Client: A glutamate on one of the target's helices lies against two loops of my nanobody. The target is a putative PIN family toxin from a bacterial toxin-antitoxin system.

Target: MIKIILDSNVIISGIVFGGKPRELLSHIVEGRLTLYLSKFIVDEILEILKRKFKYTQPMLFAVETELLSISVIIEPDNEINYIADDEDDNKILECAVSGGCDYIISGDHHLLSIAKYESIEIKSVSDFLDTI

Starting nanobody: QVQLVEYGGGSVQAGGYLRLSCVASGSTSRIGVMGWYRQAPGKERELVASIGRNGSTLYADSVKGRFTISRDNAKNTVYLQMNSLKPEDTAVYYCAAILLFSGNWDYWGQGTQVTVSS

Here is the predicted structure of the unmutated complex.
């Protein structure tokens, strides 16, 4: 089973807008991919949905419940400071390493420019969907 | 369309127990998460417990250790076992469901009354 991390904006895109990010979420729900998340990533998604998209508390509870139901929640033990001045992207790396993930899926130029961290490949949504 | 019907409400003495069930019918293949909310008179509707397709659960702090949510996916049914009931658990209990990727509680039942006497 392929193990992946999605950055927060990929998940938000799939929830709010649809498109290829939602197609990727469908693969996870159908059991073709295993999604790993941390509390940090979940909290970031909820904060952005509240602040930018004005989600109400009932909507945030719905999203939180759904995220818990489609993912494996992990709490990384080790800090990673690989990306200068981007603690949020380093948190994505921490989760991926702790989960033993095969891929990080992101639209973030900082993460994408790394291309590969240890054995973990970093791909855009489009490039990843073409792989599978 | 999805329809949700609650069963098992009623009156019980404090310290007692009740078991609620919620049966989903209709186009249920797209239901990802089911759960229970409650609303006491004059208060906002609040989450009690939720359960995902994979069995992951979420509980309100006020009911942790006393209430257990469970799910039978083959029957599209969710249960709420309520133990050690308190007068403050008195409310209308609503079953609710989230369609996959909707990001919102899309369907609600009509509610069932639970009354806990001191």
């Amino acid at each position: 089973m392929i193990k992946i991390i999605l950055d927060s904006n990929v998940i938000i895109s799939g929830i709010v807008f649809g498109g290829k990010p939602r197609e990727l979420l469908s693969h996870i729900v159908e059991g073709r991919l295993t999604l790993y998340l941390s509390k940090f990533i979940v909290d970031e998604i909820l904060e952005i949905l509240k602040r930018k998209f004005k989600y109400t508390q009932p909507m945030l509870f719905a999203v939180e419940t759904e995220l818990l139901s489609i993912s494996v929640i992990i709490e990384p033990d080790n800090e990673i400071n690989y990306i200068a001045d981007d603690e949020d992207d380093n948190k994505i790396l921490e989760c991926a390493v702790s989960g033993g993930c095969d891929y990080i899926i992101s639209g973030d130029h900082h993460l994408l420019s790394i291309a590969k961290y240890e054995s973990i490949e970093i791909k855009s949504v489009s490039d990843f969907l073409d792989t599978i | 369309q999805v329809q949700l019907v609650e069963y098992g409400g009623g009156s019980v003495q404090a310290g007692g127990y009740l078991r609620l069930s919620c049966v989903a019918s209709g186009s249920t293949s797209r239901i990802g998460v089911m759960g229970w909310y409650r609303q006491a008179p004059g208060k906002e509707r609040e989450l009690v417990a939720s359960i995902g397709r994979n069995g992951s659960t979420l509980y309100a702090d006020s009911v942790k250790g006393r209430f257990t949510i469970s799910r039978d996916n083959a029957k599209n049914t969710v249960y709420l076992q309520m133990n050690s009931l308190k007068p403050e658990d008195t409310a209308v209990y609503y079953c609710a469901a989230i369609l996959l990727f909707s990001g919102n509680w899309d369907y609600w039942g009509q509610g069932t009354q639970v009354t806990v006497s001191s």

Consultant: That is E66, numbering each chain sequentially rather than by an antibody scheme. Binder V33 in CDR1 rests against it, and the backbone of F101 in CDR3 hydrogen-bonds to it. All structures and binding effects here are computed, not measured. Each design builds on the incumbent, the best so far.

Client: If S56A and W105Y are the only differences from the start, does binding stay the same?

Consultant: No, it is predicted to increase, so both carry forward. In CDR2, position 56 loses its hydrogen bond to the target's L68 backbone and meets F61 instead. In CDR3, position 105 leaves target A62. The pose shifts, and neither substitution can take sole credit.

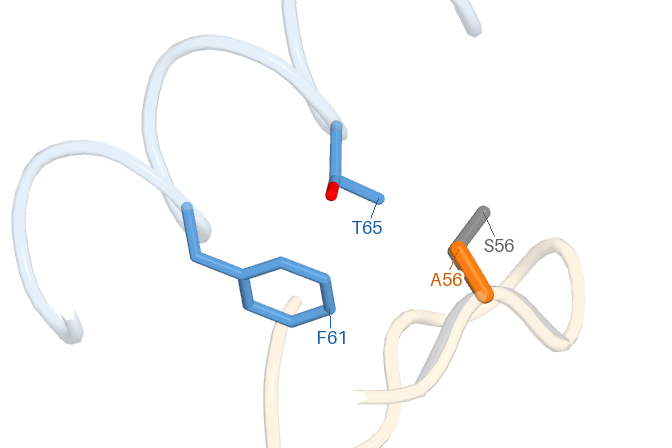
S56A near target F61 and T65, old binder overlaid on the new pose, with the old side chain gray, the new orange and target residues blue. In every panel, a dashed line is a polar contact in that particular model; the text follows the consensus of the predictions, so the two can differ.

Client: If we make N54G and L58K, do we lose affinity?

Consultant: Yes, predicted affinity falls sharply, with no reliable placement. In CDR2, N54 only grazes target T65, while L58 lies against Q57 and F61. Charged lysine may suit that aromatic ring less than leucine, though the glycine could also be responsible.

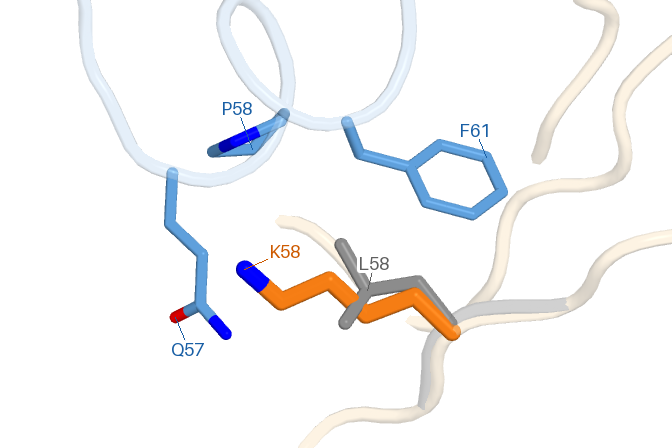
L58K overlaid on the earlier pose, near target Q57, P58 and F61.

Client: Does G52F give better affinity than the incumbent has?

Consultant: No, far poorer predicted affinity, and no dependable pose. This CDR2 glycine skims target F61 and T65, probably leaving no room for a ring.

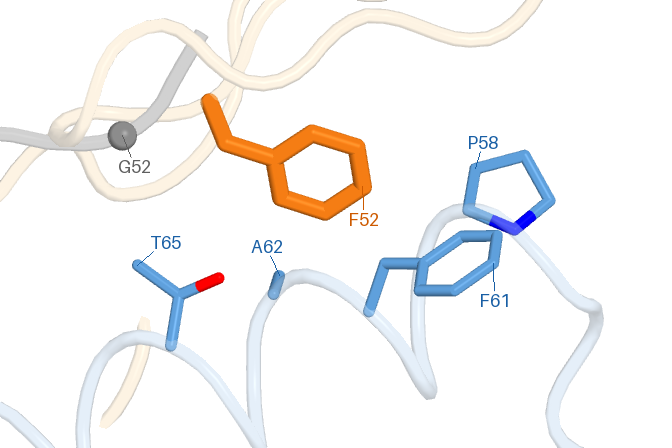
G52F with target P58, F61, A62 and T65.

Client: With only F101L and Y105W, does binding hold steady?

Consultant: No, it is predicted to decrease. Leucine keeps target L25 and V29 but loses phenylalanine's packing with I15, E66, L67 and I70. W105 gains P58 and A62 as the pose shifts. The smaller leucine may underfill its largely hydrophobic pocket, but the effects are not separated.

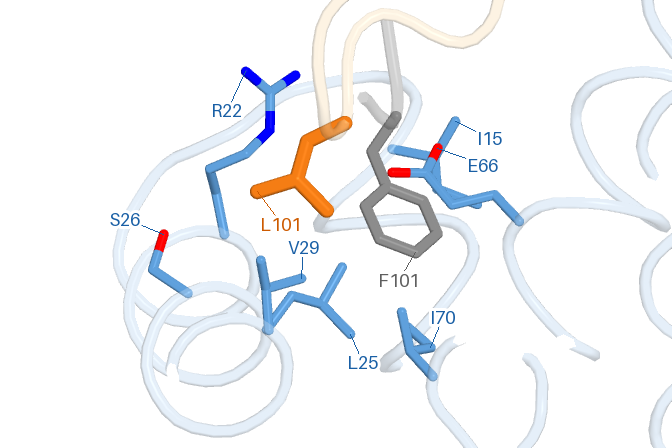
F101L among target I15, L25, V29, E66 and I70.

Client: Does N104I cost us affinity?

Consultant: No, we gain it in the prediction, and this becomes the incumbent. In CDR3, asparagine brushes target M59; isoleucine brushes Y55 too. A nonpolar side chain may suit those neighbors, though the contacts are light. Elsewhere, binder V33 and R53 gain contact with target E66.

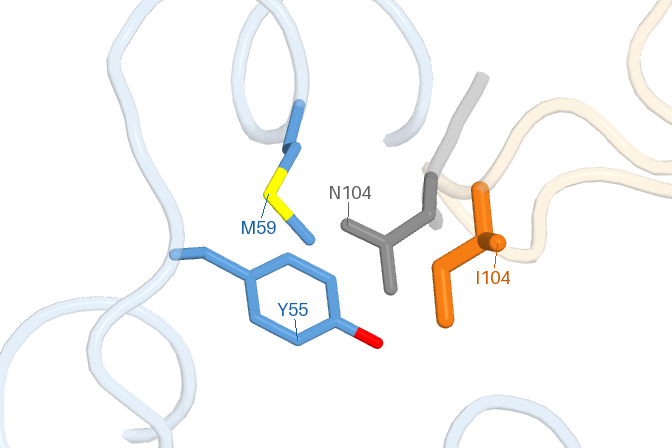
N104I beside target Y55 and M59.

Client: Does Y105W alone improve on the incumbent?

Consultant: No, predicted affinity is far poorer. Tyrosine has no lasting target contact, yet with tryptophan the binder finds no trustworthy pose. The contacts do not explain this.

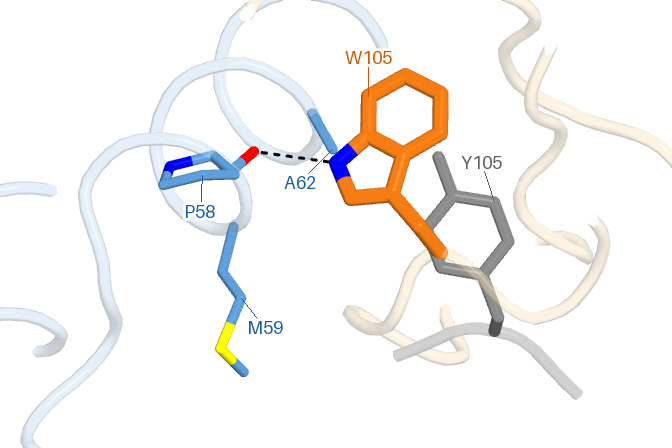
Y105W with target P58, M59 and A62.

Client: If T57A is the only difference, is binding unchanged?

Consultant: No, it is predicted to drop steeply. Either residue at this CDR2 position just grazes target F61. However, binder R53 loses its salt bridge and backbone hydrogen bond to target E66, and binder L100 leaves R22, suggesting an indirect effect.

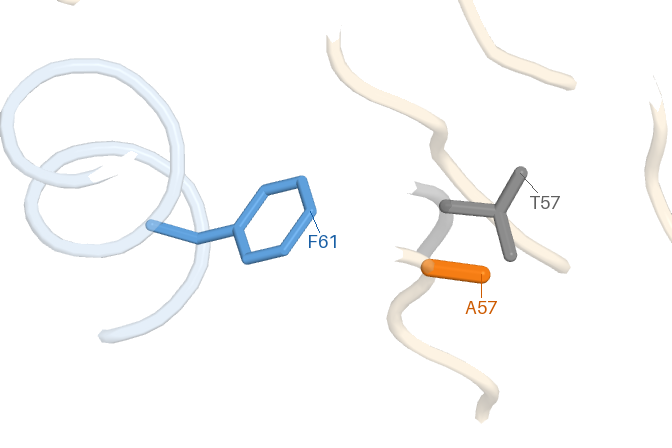
T57A beside target F61.

Client: Do we lose affinity with S29D, R30M and R53K?

Consultant: Yes, predicted affinity falls heavily, and the pose is uncertain. In the incumbent, binder R30 in CDR1 pairs with target E30, and binder R53 with E66. Methionine cannot form a salt bridge, and aspartate brings negative charge near E30. Either could hurt, as could the lysine.

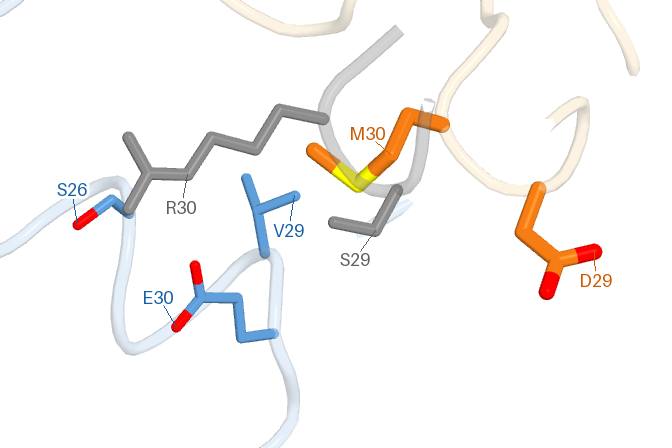
R30M and S29D near target S26, V29 and E30.

Client: Do I98V, S102T and Y105W together give better affinity?

Consultant: Yes, better predicted affinity, and all three CDR3 substitutions carry forward. V98 sits more firmly against target A62, while position 102 loses its backbone hydrogen bond to Y55. W105 lies against target P58 and A62 and hydrogen-bonds to the P58 backbone. The pose shifts, giving up the salt bridges to E30 and E66. Since Y105W alone fares badly, its value apparently depends on its neighbors.

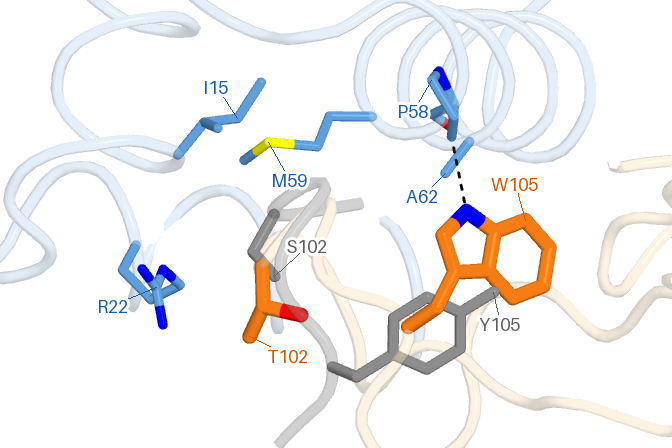
Y105W and S102T with target I15, R22, P58, M59 and A62.

Client: With F101G alone, does binding stay the same?

Consultant: No, a large decrease is predicted. The backbone hydrogen bond to target E66 survives, but packing against R22, L25, V29, E66 and I70 disappears. The ring seems to be what matters, consistent with the leucine design.

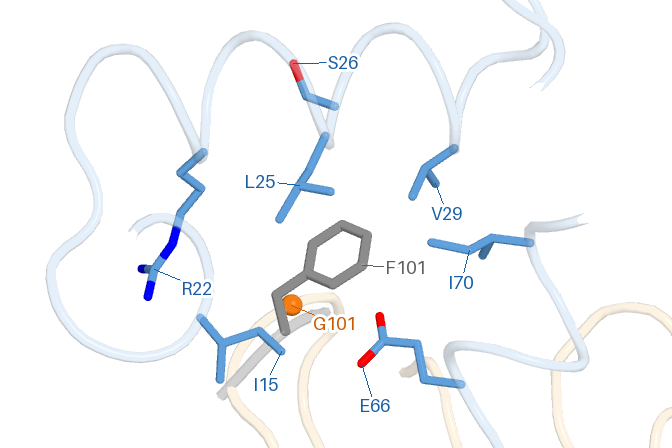
F101G among target R22, L25, V29, E66 and I70.

Client: If we make V33P and I51T, does affinity suffer?

Consultant: Yes, greatly, in the prediction. Proline keeps valine's contacts with target T65 and E66 and adds A62; position 51 in CDR2 still just brushes T65. The contacts offer no explanation, though either substitution might disturb the binder's own structure.

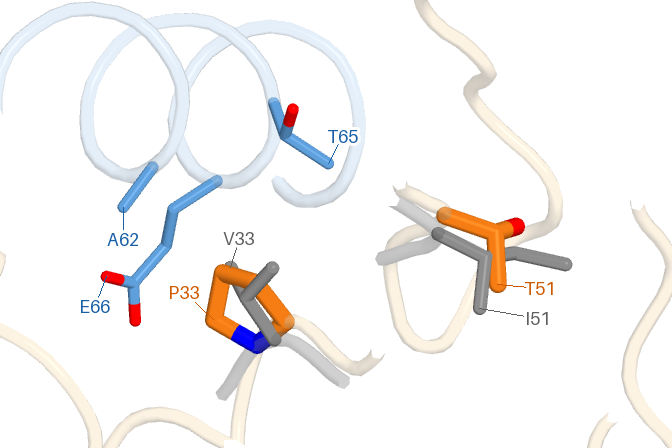
V33P and I51T near target A62, T65 and E66.

Client: Does A56D bind better than the incumbent?

Consultant: No, predicted affinity is poorer. Alanine nestles against target L68 and S69. Aspartate instead meets F61 and hydrogen-bonds to T65, in a shifted pose where binder V33 leaves T65 and E66. A charge probably fits poorly beside the target's leucine.

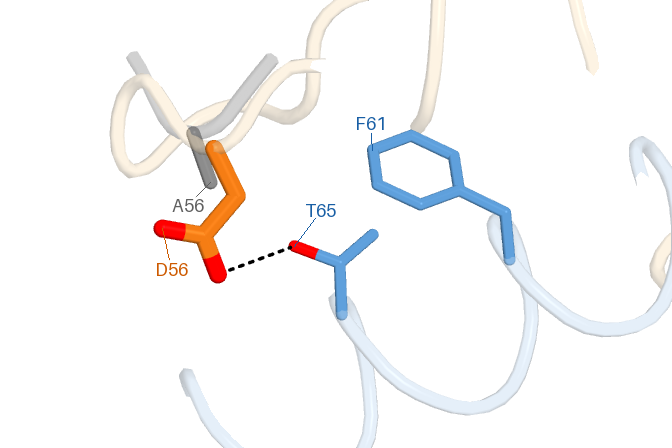
A56D near target F61 and T65, old binder overlaid on the new pose.

Client: If N54G, A56S and L58I are the only differences, is binding maintained?

Consultant: No, it is predicted to decrease greatly. Glycine loses asparagine's hydrogen bonds to target S69. Isoleucine keeps F61 and T65 but misses E64 and L68, which leucine reaches. Serine retains alanine's neighbors. CDR2's grip appears looser, with no single cause isolated.

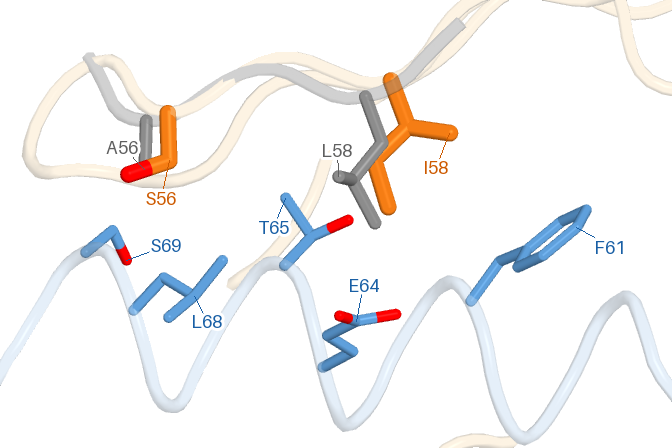
L58I and A56S with target F61, E64, T65, L68 and S69.

Client: Do I51S and G103V cost affinity?

Consultant: Yes, predicted affinity falls a long way. Position 51 still grazes target T65. In CDR3, valine presses against target Y55, M59 and V63, where glycine makes only light contact, but binder F101 loses its packing on E66. The bulk may displace the loop, or serine may weaken the fold.

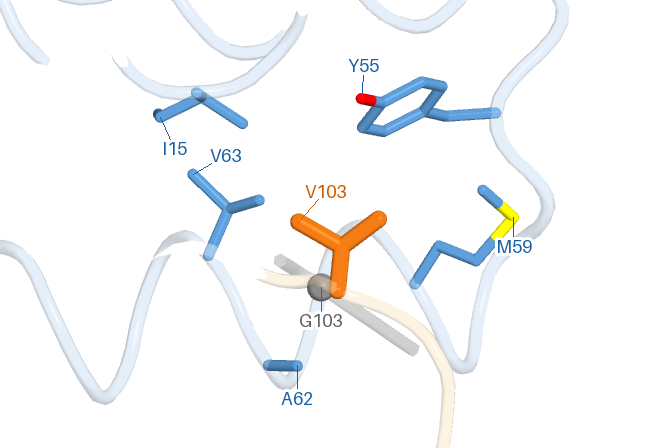
G103V among target Y55, M59, A62 and V63.

Client: Do L58S and I104D raise affinity?

Consultant: No, it is predicted to be far poorer, with no credible pose. Serine is too short to replace leucine across target F61, E64, T65 and L68, and aspartate puts a charge near M59. Both plausibly remove useful hydrophobic surface.

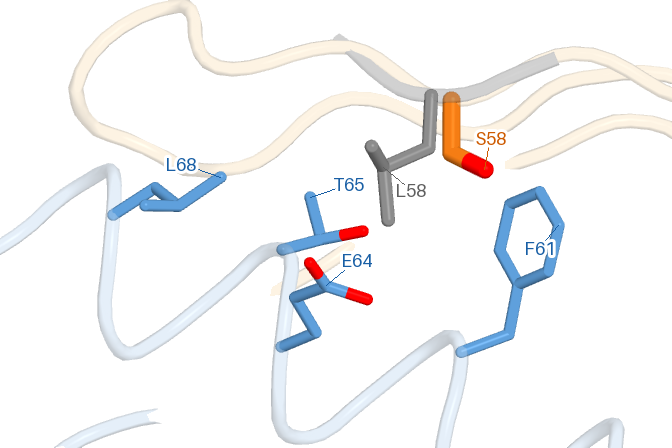
L58S overlaid on the earlier pose, near target F61, E64, T65 and L68.

Client: With just A56S, does binding remain the same?

Consultant: No, a steep decrease is predicted. Serine keeps target L68 and S69 and even adds a hydrogen bond to the L68 backbone. Burying a polar group may cost more than that bond repays, which also fits the aspartate result.

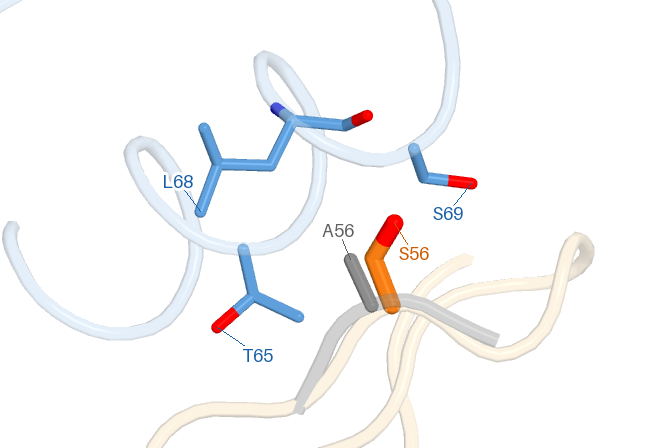
A56S beside target T65, L68 and S69.

Client: If we make T57A on this incumbent, do we lose affinity?

Consultant: No, we are predicted to gain it, so it is kept. Neither residue touches the target steadily, and binder R53 and N54 lose backbone hydrogen bonds to target S69, so contacts do not explain the gain. Unlike the earlier T57A design, this one has no R53 salt bridge to lose, which may matter.

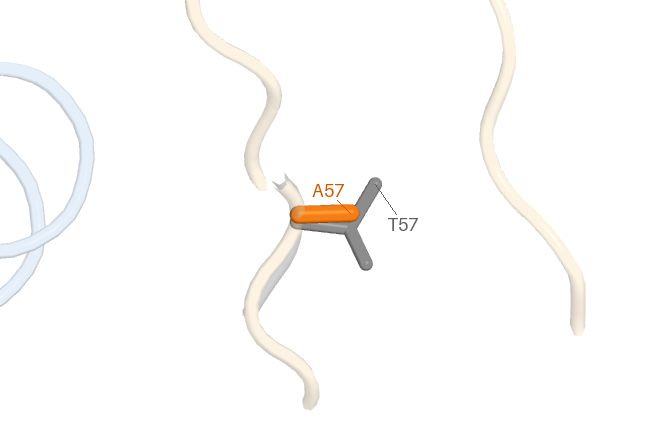
T57A, with no target residue close enough to draw.

Client: Which design is best overall?

Consultant: That last one, carrying S56A, T57A, I98V, S102T and N104I. It is predicted to bind far better than the start, with a confidently modelled interface.

Final nanobody: QVQLVEYGGGSVQAGGYLRLSCVASGSTSRIGVMGWYRQAPGKERELVASIGRNGAALYADSVKGRFTISRDNAKNTVYLQMNSLKPEDTAVYYCAAVLLFTGIWDYWGQGTQVTVSS

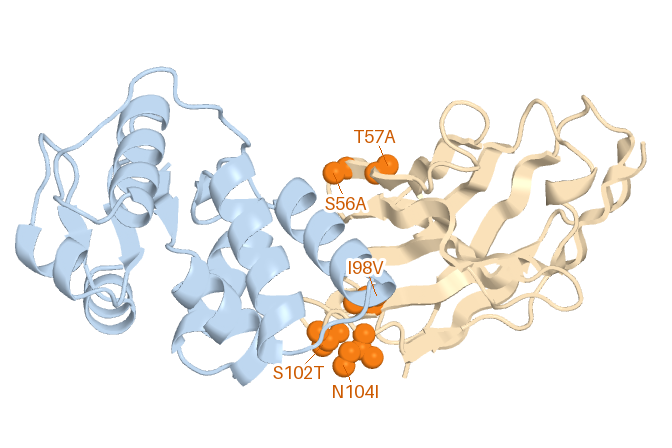
The final complex, target pale blue and binder pale orange, with side chains that differ from the start as orange spheres.

Client: What does this target want from a binder?

Consultant: The predictions favor nonpolar side chains fitted to its helices. Binder F101 supplies a large ring against target L25, V29 and I70. Binder L58 spans target F61 to L68, and small, nonpolar A56 sits against L68 and S69. Binder V33 covers target T65 and E66, while V98 and W105 cover A62, the tryptophan favored only alongside the other CDR3 substitutions. Isoleucine is preferred at binder 104. Hydrogen bonds complete the fit, from binder S50, N54, F101 and W105 to target T65, S69, E66 and P58, respectively.

The predictions argue against shrinking binder 101, putting serine or aspartate at 56, and adding bulk at 52. Less certainly, they disfavor replacing L58, enlarging G103 or charging 104. An extra contact or hydrogen bond does not by itself mean better predicted binding.